The starting design was a 121-residue nanobody (VHH) that sat against thiamine-phosphate pyrophosphorylase from an unclassified Nitratiruptor, touching it with all three CDRs and part of the framework. All structures and binding outcomes described here came from computation, and none was measured.

Target sequence: MHLPASKIDYIKEAKRAKLFVIVSTHNEEEMKRAQRAGADMITYSPIFPTPNKGVPKGVKSLRKIVCKSKIPVIALGGIVTKRHIHKIKAARAAGFASIRYFVSPL

Starting design: QVQLVESGGGSVQAGGSLRLSCAASGYTSSIILMAWFRQAPGKGDERVAVIAPWSGRPNYADSVKGRFTISQDNAKNTVYLQMNSLKPEDTALYYCASVNPSNGPNARWNWGQGTQVTVSS

Predicted complex (target, then binder):
Amino acid sequence: MHLPASKIDYIKEAKRAKLFVIVSTHNEEEMKRAQRAGADMITYSPIFPTPNKGVPKGVKSLRKIVCKSKIPVIALGGIVTKRHIHKIKAARAAGFASIRYFVSPL
Amino acid sequence: QVQLVESGGGSVQAGGSLRLSCAASGYTSSIILMAWFRQAPGKGDERVAVIAPWSGRPNYADSVKGRFTISQDNAKNTVYLQMNSLKPEDTALYYCASVNPSNGPNARWNWGQGTQVTVSS
């Protein structure tokens, strides 16, 4: 199950149903709330420039989130080149996602 | 279908160590994450450690951080949980779990049968 950060209150019900719960997050506070509520994984977005998504977070911000997170972090947003993927691996994200793939390993 | 077989459980005195193994077989190319969970008597499941097999990045519950280490051997399709400085509170049934989140919004954990760990004071 993939939930927006605004719907974190539904995580306990999803976990009772034995669902794998992913929460979309955009900052550290949303990550911490998702973790405390029992999420299995988060996305962190946007990492790189993405149309209509405001200022990208960048790889340094991703690295900080990964370092603080107690659950796997999936990088999302503007991931289009091998260099982008290399930077995400260097930040030790668990993977990345795009509109074609929900979660991609290399 | 992925099959998960745990081993390495047993009894140990507080302060001791155990190493759990989880061997995966079947359609293992579909596995994106591997995890260890535990269920203590009268309590719900706790996610203890998670690793993405291809990235090697581990995550831990606060209750075990610094004491437990998850690792993997991709050649053997096996993940391990090294448990050091064991406490009576670590007594639980430990299960291995796998998931492919790319199976859509209804992906579920695939569970092993579990291996008992008992820590006596």

Residues are numbered sequentially along each chain, without an antibody scheme. Binder L33 in CDR1 and V99, P101 and W109 in CDR3 gathered around target F20. In CDR2, V50 lay against target P72, A52 and W54 against A94, R57 against V66 and R92, and N59 against K70 and I71. Framework residues R47 and D62 formed salt bridges with target D40 and K70, respectively. A script made substitutions in the binder one at a time, each on the best design so far.

Predicted binding after A52->Q was worse than that of the starting design. The alanine methyl group in CDR2 had rested on target A94, whereas the glutamine design could not be placed with confidence. A longer polar side chain may have been hard to accommodate there, and alanine was kept.

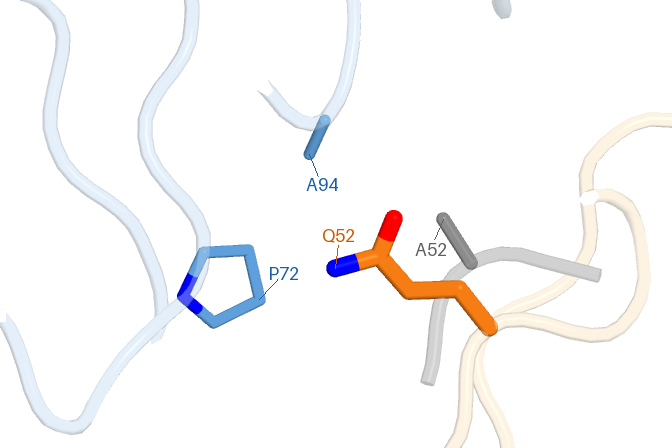
A52->Q near target P72 and A94, with the old side chain in gray, the new one in orange and target residues in blue. In every panel, a dashed line is a polar contact in that particular model; only those that persist from model to model count as bonds in the text.

Relative to the starting design, A52->Y greatly weakened the modelled association with the target. No reliable pose emerged to show what replaced the alanine's contact with target A94. Tyrosine is bulkier than glutamine and cost more, which suggested that space at this position was limited.

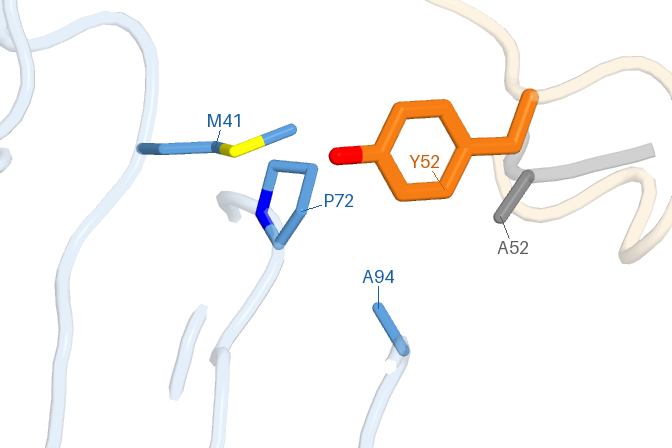
A52->Y beside target M41, P72 and A94.

L33->Q was predicted to leave the binder holding the target far less tightly. The CDR1 leucine had nestled against target F20, M41 and P72, all nonpolar, and with glutamine the binding mode became uncertain. An amide on this patch would probably give up hydrogen bonds to water without finding new partners.

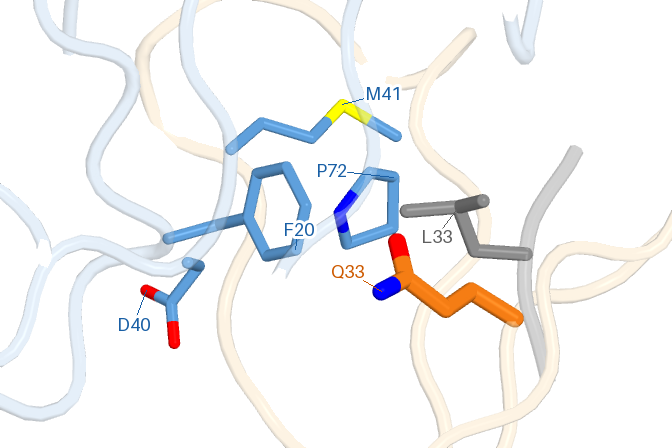
L33->Q with target F20, D40, M41 and P72.

With W109->S included, the binder was expected to fall far short of the starting design. The CDR3 tryptophan had lain against target F20 and D40 and hydrogen-bonded to D40. The serine design had no dependable pose, but so short a side chain presumably could neither cover the phenylalanine nor reach the aspartate.

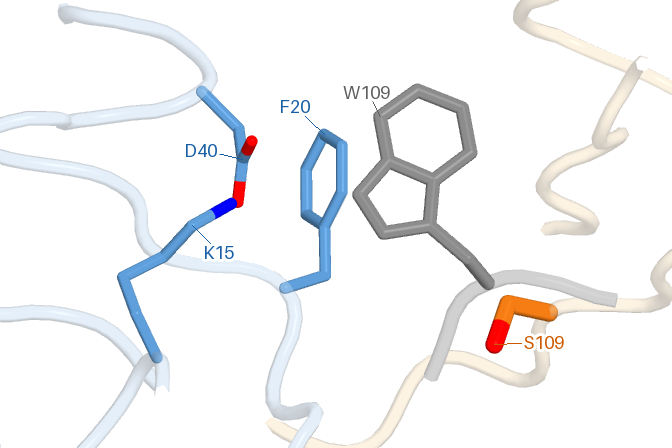
W109->S laid onto the earlier design's pose, with target K15, F20 and D40.

The sequence containing L33->M bound with about unchanged tightness in the prediction. Methionine touched target F20, M41 and P72 just as leucine had, although a backbone hydrogen bond between binder A107 and target F20 was lost. Set beside the glutamine result, this suggested that nonpolar character mattered more here than exact shape. Leucine was retained.

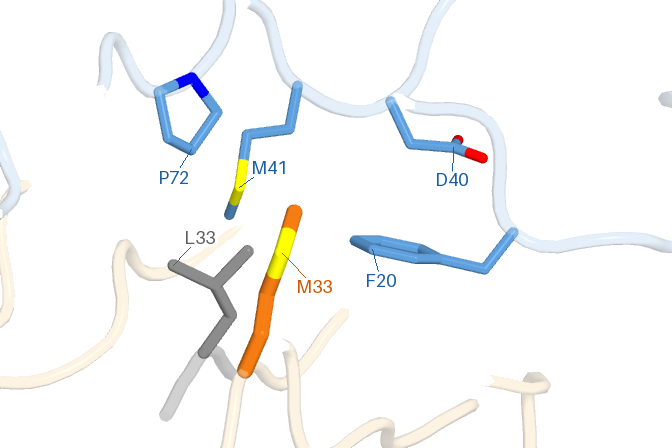
L33->M beside target F20, D40, M41 and P72.

Computed binding after N59->H was better than that of the starting design. The CDR2 asparagine had hydrogen-bonded to the backbone of target S69 and touched K70 and I71. Histidine gave up that bond in this model but extended the packing to P72, and binder W111 gained contact with target K18. The flat imidazole ring may have covered this target loop more fully than the amide did. This became the best design so far.

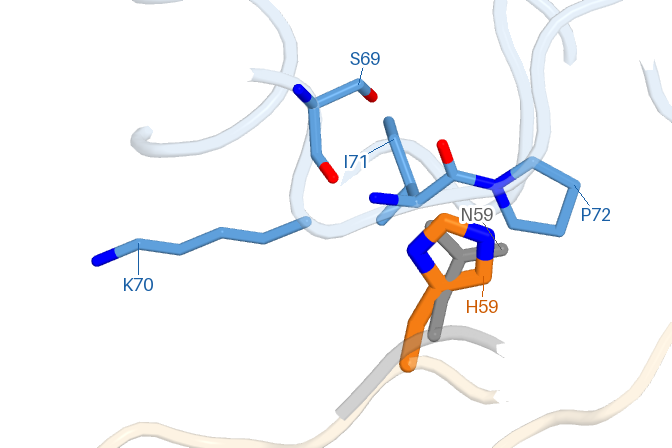
N59->H along target S69, K70, I71 and P72.

Relative to the best design so far, W109->L sharply weakened the predicted association. In the H59 background, tryptophan had contacted target L19, F20 and D40 and hydrogen-bonded to D40, while the leucine design could not be positioned reliably. Hydrophobicity alone appeared insufficient, since leucine offers neither the broad face of an indole nor its hydrogen-bond donor.

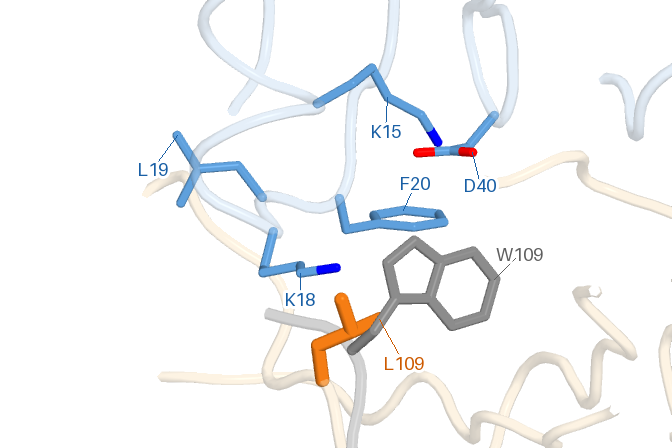
W109->L laid onto the earlier design's pose, with target K15, K18, L19, F20 and D40.

G56->Y left the binder holding the target about as tightly, according to the model. The CDR2 glycine had made no consistent contact, whereas tyrosine leaned on target R92 and hydrogen-bonded to it. Meanwhile binder L33 lost touch with target M41. The gain and the loss may have offset each other, and the substitution was not carried forward.

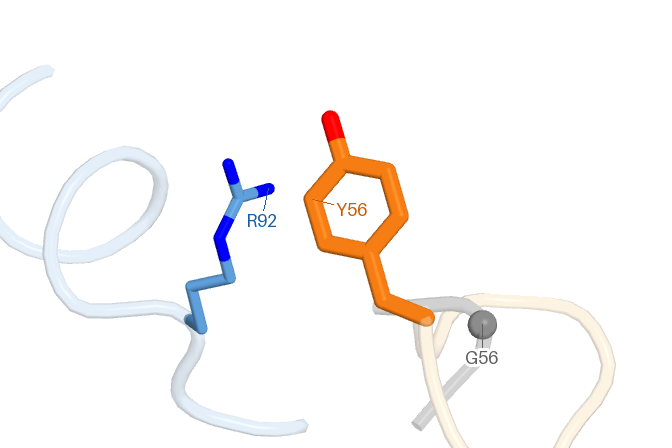
G56->Y next to target R92.

With R108->W in place, the binder was predicted to underperform the best design so far. The CDR3 arginine had only grazed target L19 and F20, and tryptophan only grazed F20. Elsewhere, binder W54 gained target I85, I88 and K89, but binder P101 lost target F20, W111 lost K18, and S102 lost its hydrogen bond to the V103 backbone. The cost may therefore have come from the large ring unsettling the rest of CDR3.

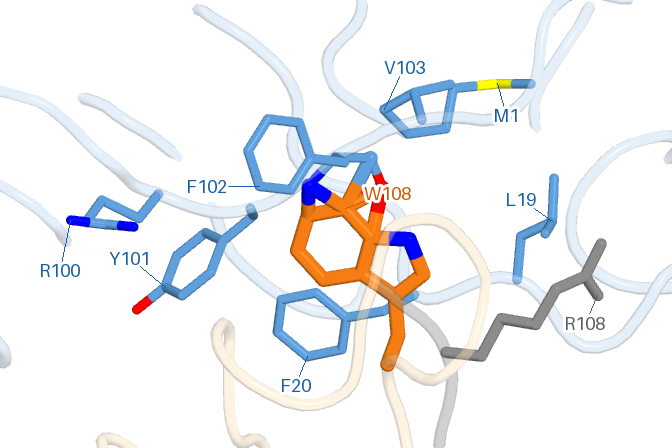
R108->W with target M1, L19, F20 and R100 through V103.

The sequence containing W109->K bound more loosely in the model. Lysine kept none of the tryptophan's contacts with target L19, F20 and D40, and formed no steady salt bridge to D40 despite its charge. The binder shifted, bringing its F37, R47 and W54 against target F20, D40 and I88, respectively. Binder D45 lost a salt bridge to target K18, while W54 and P101 came away from target P105 and F20. The indole again seemed hard to replace, though the new contacts may have softened its loss.

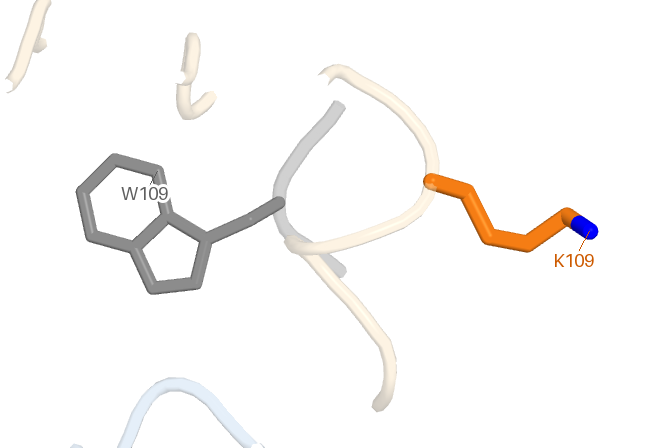
W109->K with the old binder laid onto the new pose and no target residue close enough to be drawn.

Predicted binding after R57->Y was better than that of the best design so far. The CDR2 arginine had hydrogen-bonded to the backbone of target V66 but held its positive charge near target R92. Tyrosine instead packed against both, plausibly relieving repulsion while supplying a ring for them to rest on. Binder W54 also gained target I85, I88 and K89, although binder D45 lost its salt bridge to K18, and P101 and S102 lost their contacts with target V103. Y57 was carried forward with H59.

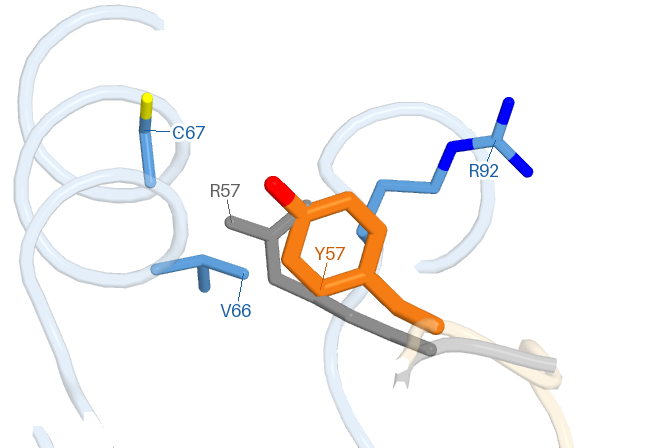
R57->Y beside target V66, C67 and R92.

Relative to that design, Y57->V weakened the computed association. Where tyrosine had spanned target V66 and R92, valine merely brushed R92, and binder W54 withdrew from target I85, I88 and K89. Renewed contacts from binder D45 and W111 to target K18 did not compensate. Because valine is also uncharged, the tyrosine probably contributed through its reach and flat surface as well.

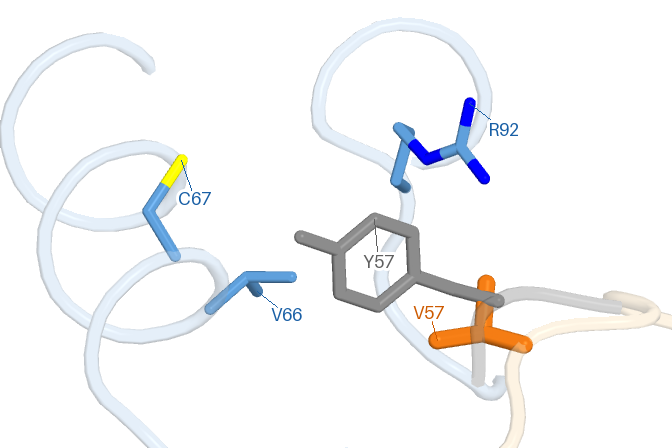
Y57->V with target V66, C67 and R92.

S102->I was predicted to leave binding about as tight as before. The CDR3 serine had no stable target contact at this stage, and isoleucine made only a glancing one with target S104, while binder H59 picked up target V66. The added nonpolar bulk apparently found little to bury itself against, and serine stayed.

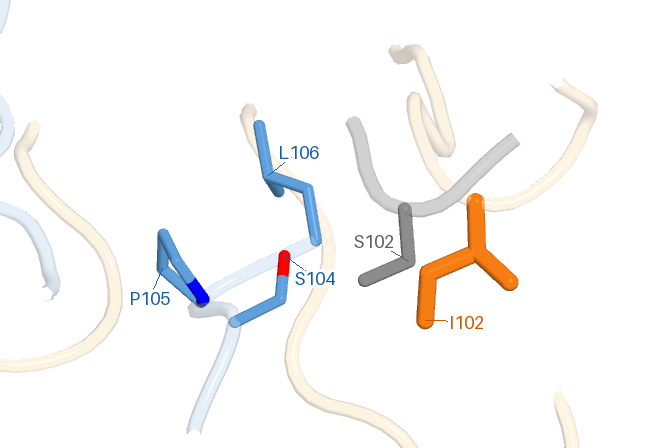
Binder S102->I near target S104, P105 and L106.

As long as it carried R108->L, the binder was expected to trail the best design so far. In this background arginine touched target L19 and hydrogen-bonded to the backbone of A17. Leucine preserved the L19 contact but has no side-chain donor for a backbone carbonyl. With no other contacts changing, the missing hydrogen bond was the likeliest cause.

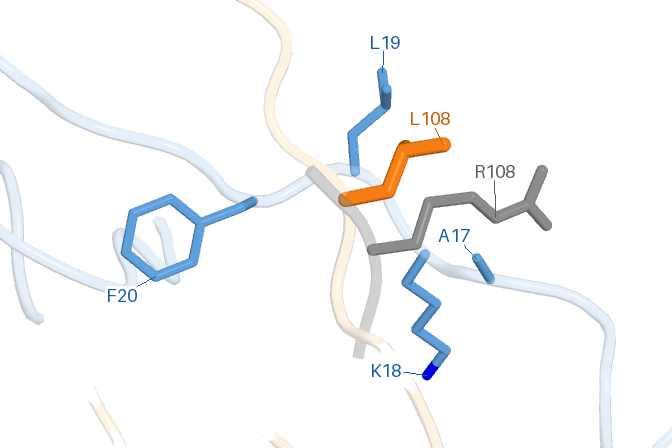
R108->L alongside target A17, K18, L19 and F20.

The sequence containing Y57->H bound with essentially unchanged predicted tightness. Histidine rested on target V66 and R92 as tyrosine had, and binder S102 and R108 gained hydrogen bonds to the backbones of target F102 and K18, respectively. A smaller, largely neutral aromatic ring thus seemed able to do the same job. Tyrosine was retained.

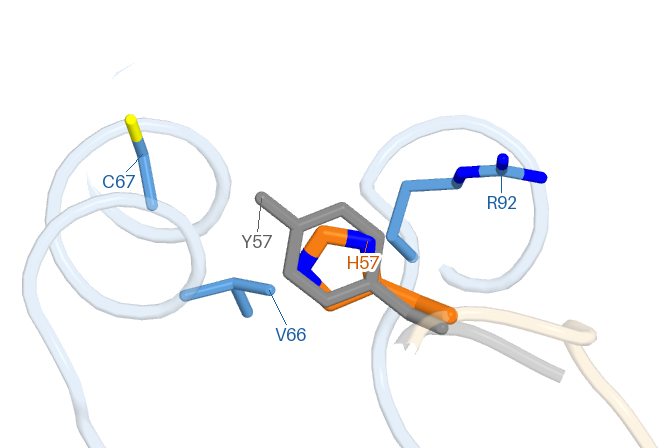
Y57->H near target V66, C67 and R92.

Modelled binding after A52->V was worse than that of the best design so far. Valine kept the alanine's contact with target A94 and added P72, and binder R108 gained a hydrogen bond to the target K18 backbone. These contacts did not explain the decline. Crowding by the branched side chain was a possibility, consistent with the glutamine and tyrosine results.

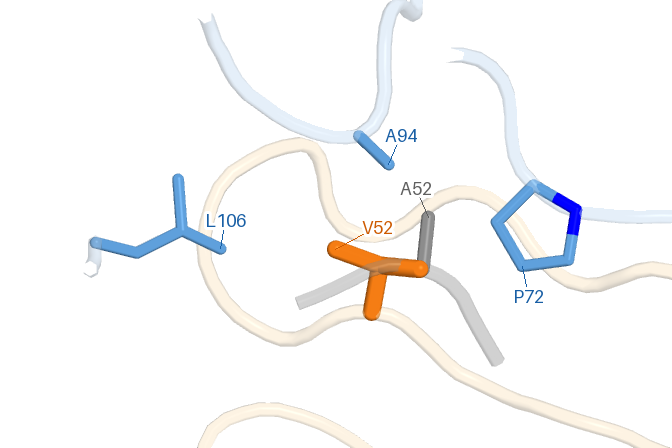
A52->V with target P72, A94 and L106.

Relative to the best design so far, A52->S strengthened the predicted association. Serine stayed against target A94, as alanine had, and added a hydrogen bond to its backbone. Binder R47 gained a hydrogen bond to the target D40 backbone, and R108 gained packing and a backbone hydrogen bond at target K18, while W109 no longer packed against D40. The hydroxyl was probably small enough to fit and well placed to find a polar partner. S52 was carried forward.

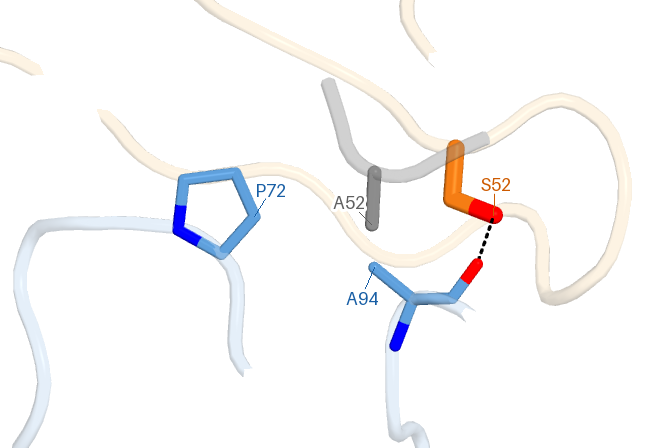
A52->S beside target P72 and A94.

V99->I left the binder holding the target about as tightly in the prediction. Both side chains at this CDR3 position lay against target F20, so the extra carbon reached no new partner, and binder W109 lost its hydrogen bond to target D40. That this loss came with no clear penalty suggested that the tryptophan's value lay at least partly in its ring. Valine was kept.

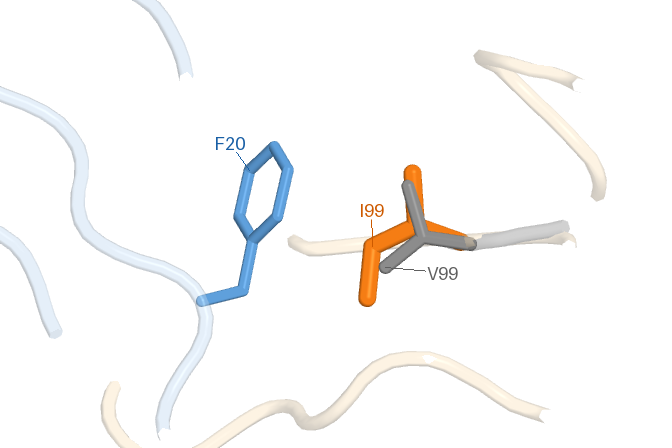
V99->I next to target F20.

The best design overall combined A52->S, R57->Y and N59->H, all in CDR2. It was predicted to bind far better than the starting design, and its interface was modelled with confidence.

Final design: QVQLVESGGGSVQAGGSLRLSCAASGYTSSIILMAWFRQAPGKGDERVAVISPWSGYPHYADSVKGRFTISQDNAKNTVYLQMNSLKPEDTALYYCASVNPSNGPNARWNWGQGTQVTVSS

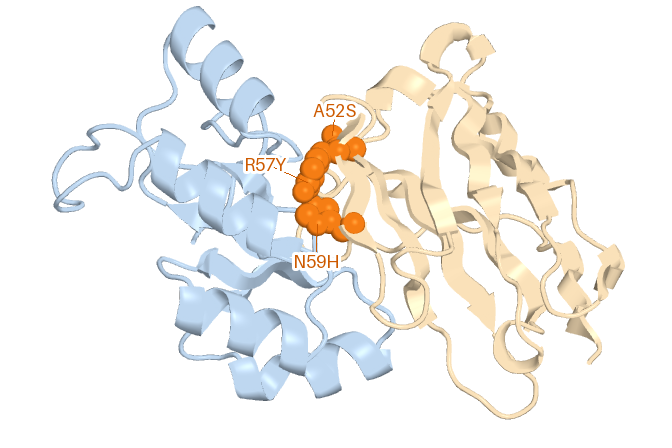
The whole final complex, with the target in pale blue, the binder in pale orange and the side chains that differ from the start as orange spheres.

Taken together, the predictions favored a binder that covered the target's nonpolar F20, M41 and P72 patch and hydrogen-bonded to the surrounding backbone. On that patch, binder position 33 needed a hydrophobic side chain such as leucine or methionine, position 99 accepted valine or isoleucine, and position 109 preferred tryptophan to every alternative tried. Arginine did best at 108, where it could reach the backbone of target A17 and K18. The salt bridges from binder R47 and D62 and the packing of W54 were present in the final design, but their importance was not tested.

In CDR2, the predictions favored a small hydrogen-bonding residue, serine, at 52 against target A94, an aromatic ring at 57 against V66 and R92, and histidine at 59 along the loop from S69 to P72. Added bulk at 56 or 102 brought no computed benefit. The choices to avoid were side chains larger than serine at 52, a polar amide at 33, a positive charge or a short aliphatic group at 57, hydrophobic replacements at 108, and loss of the indole at 109.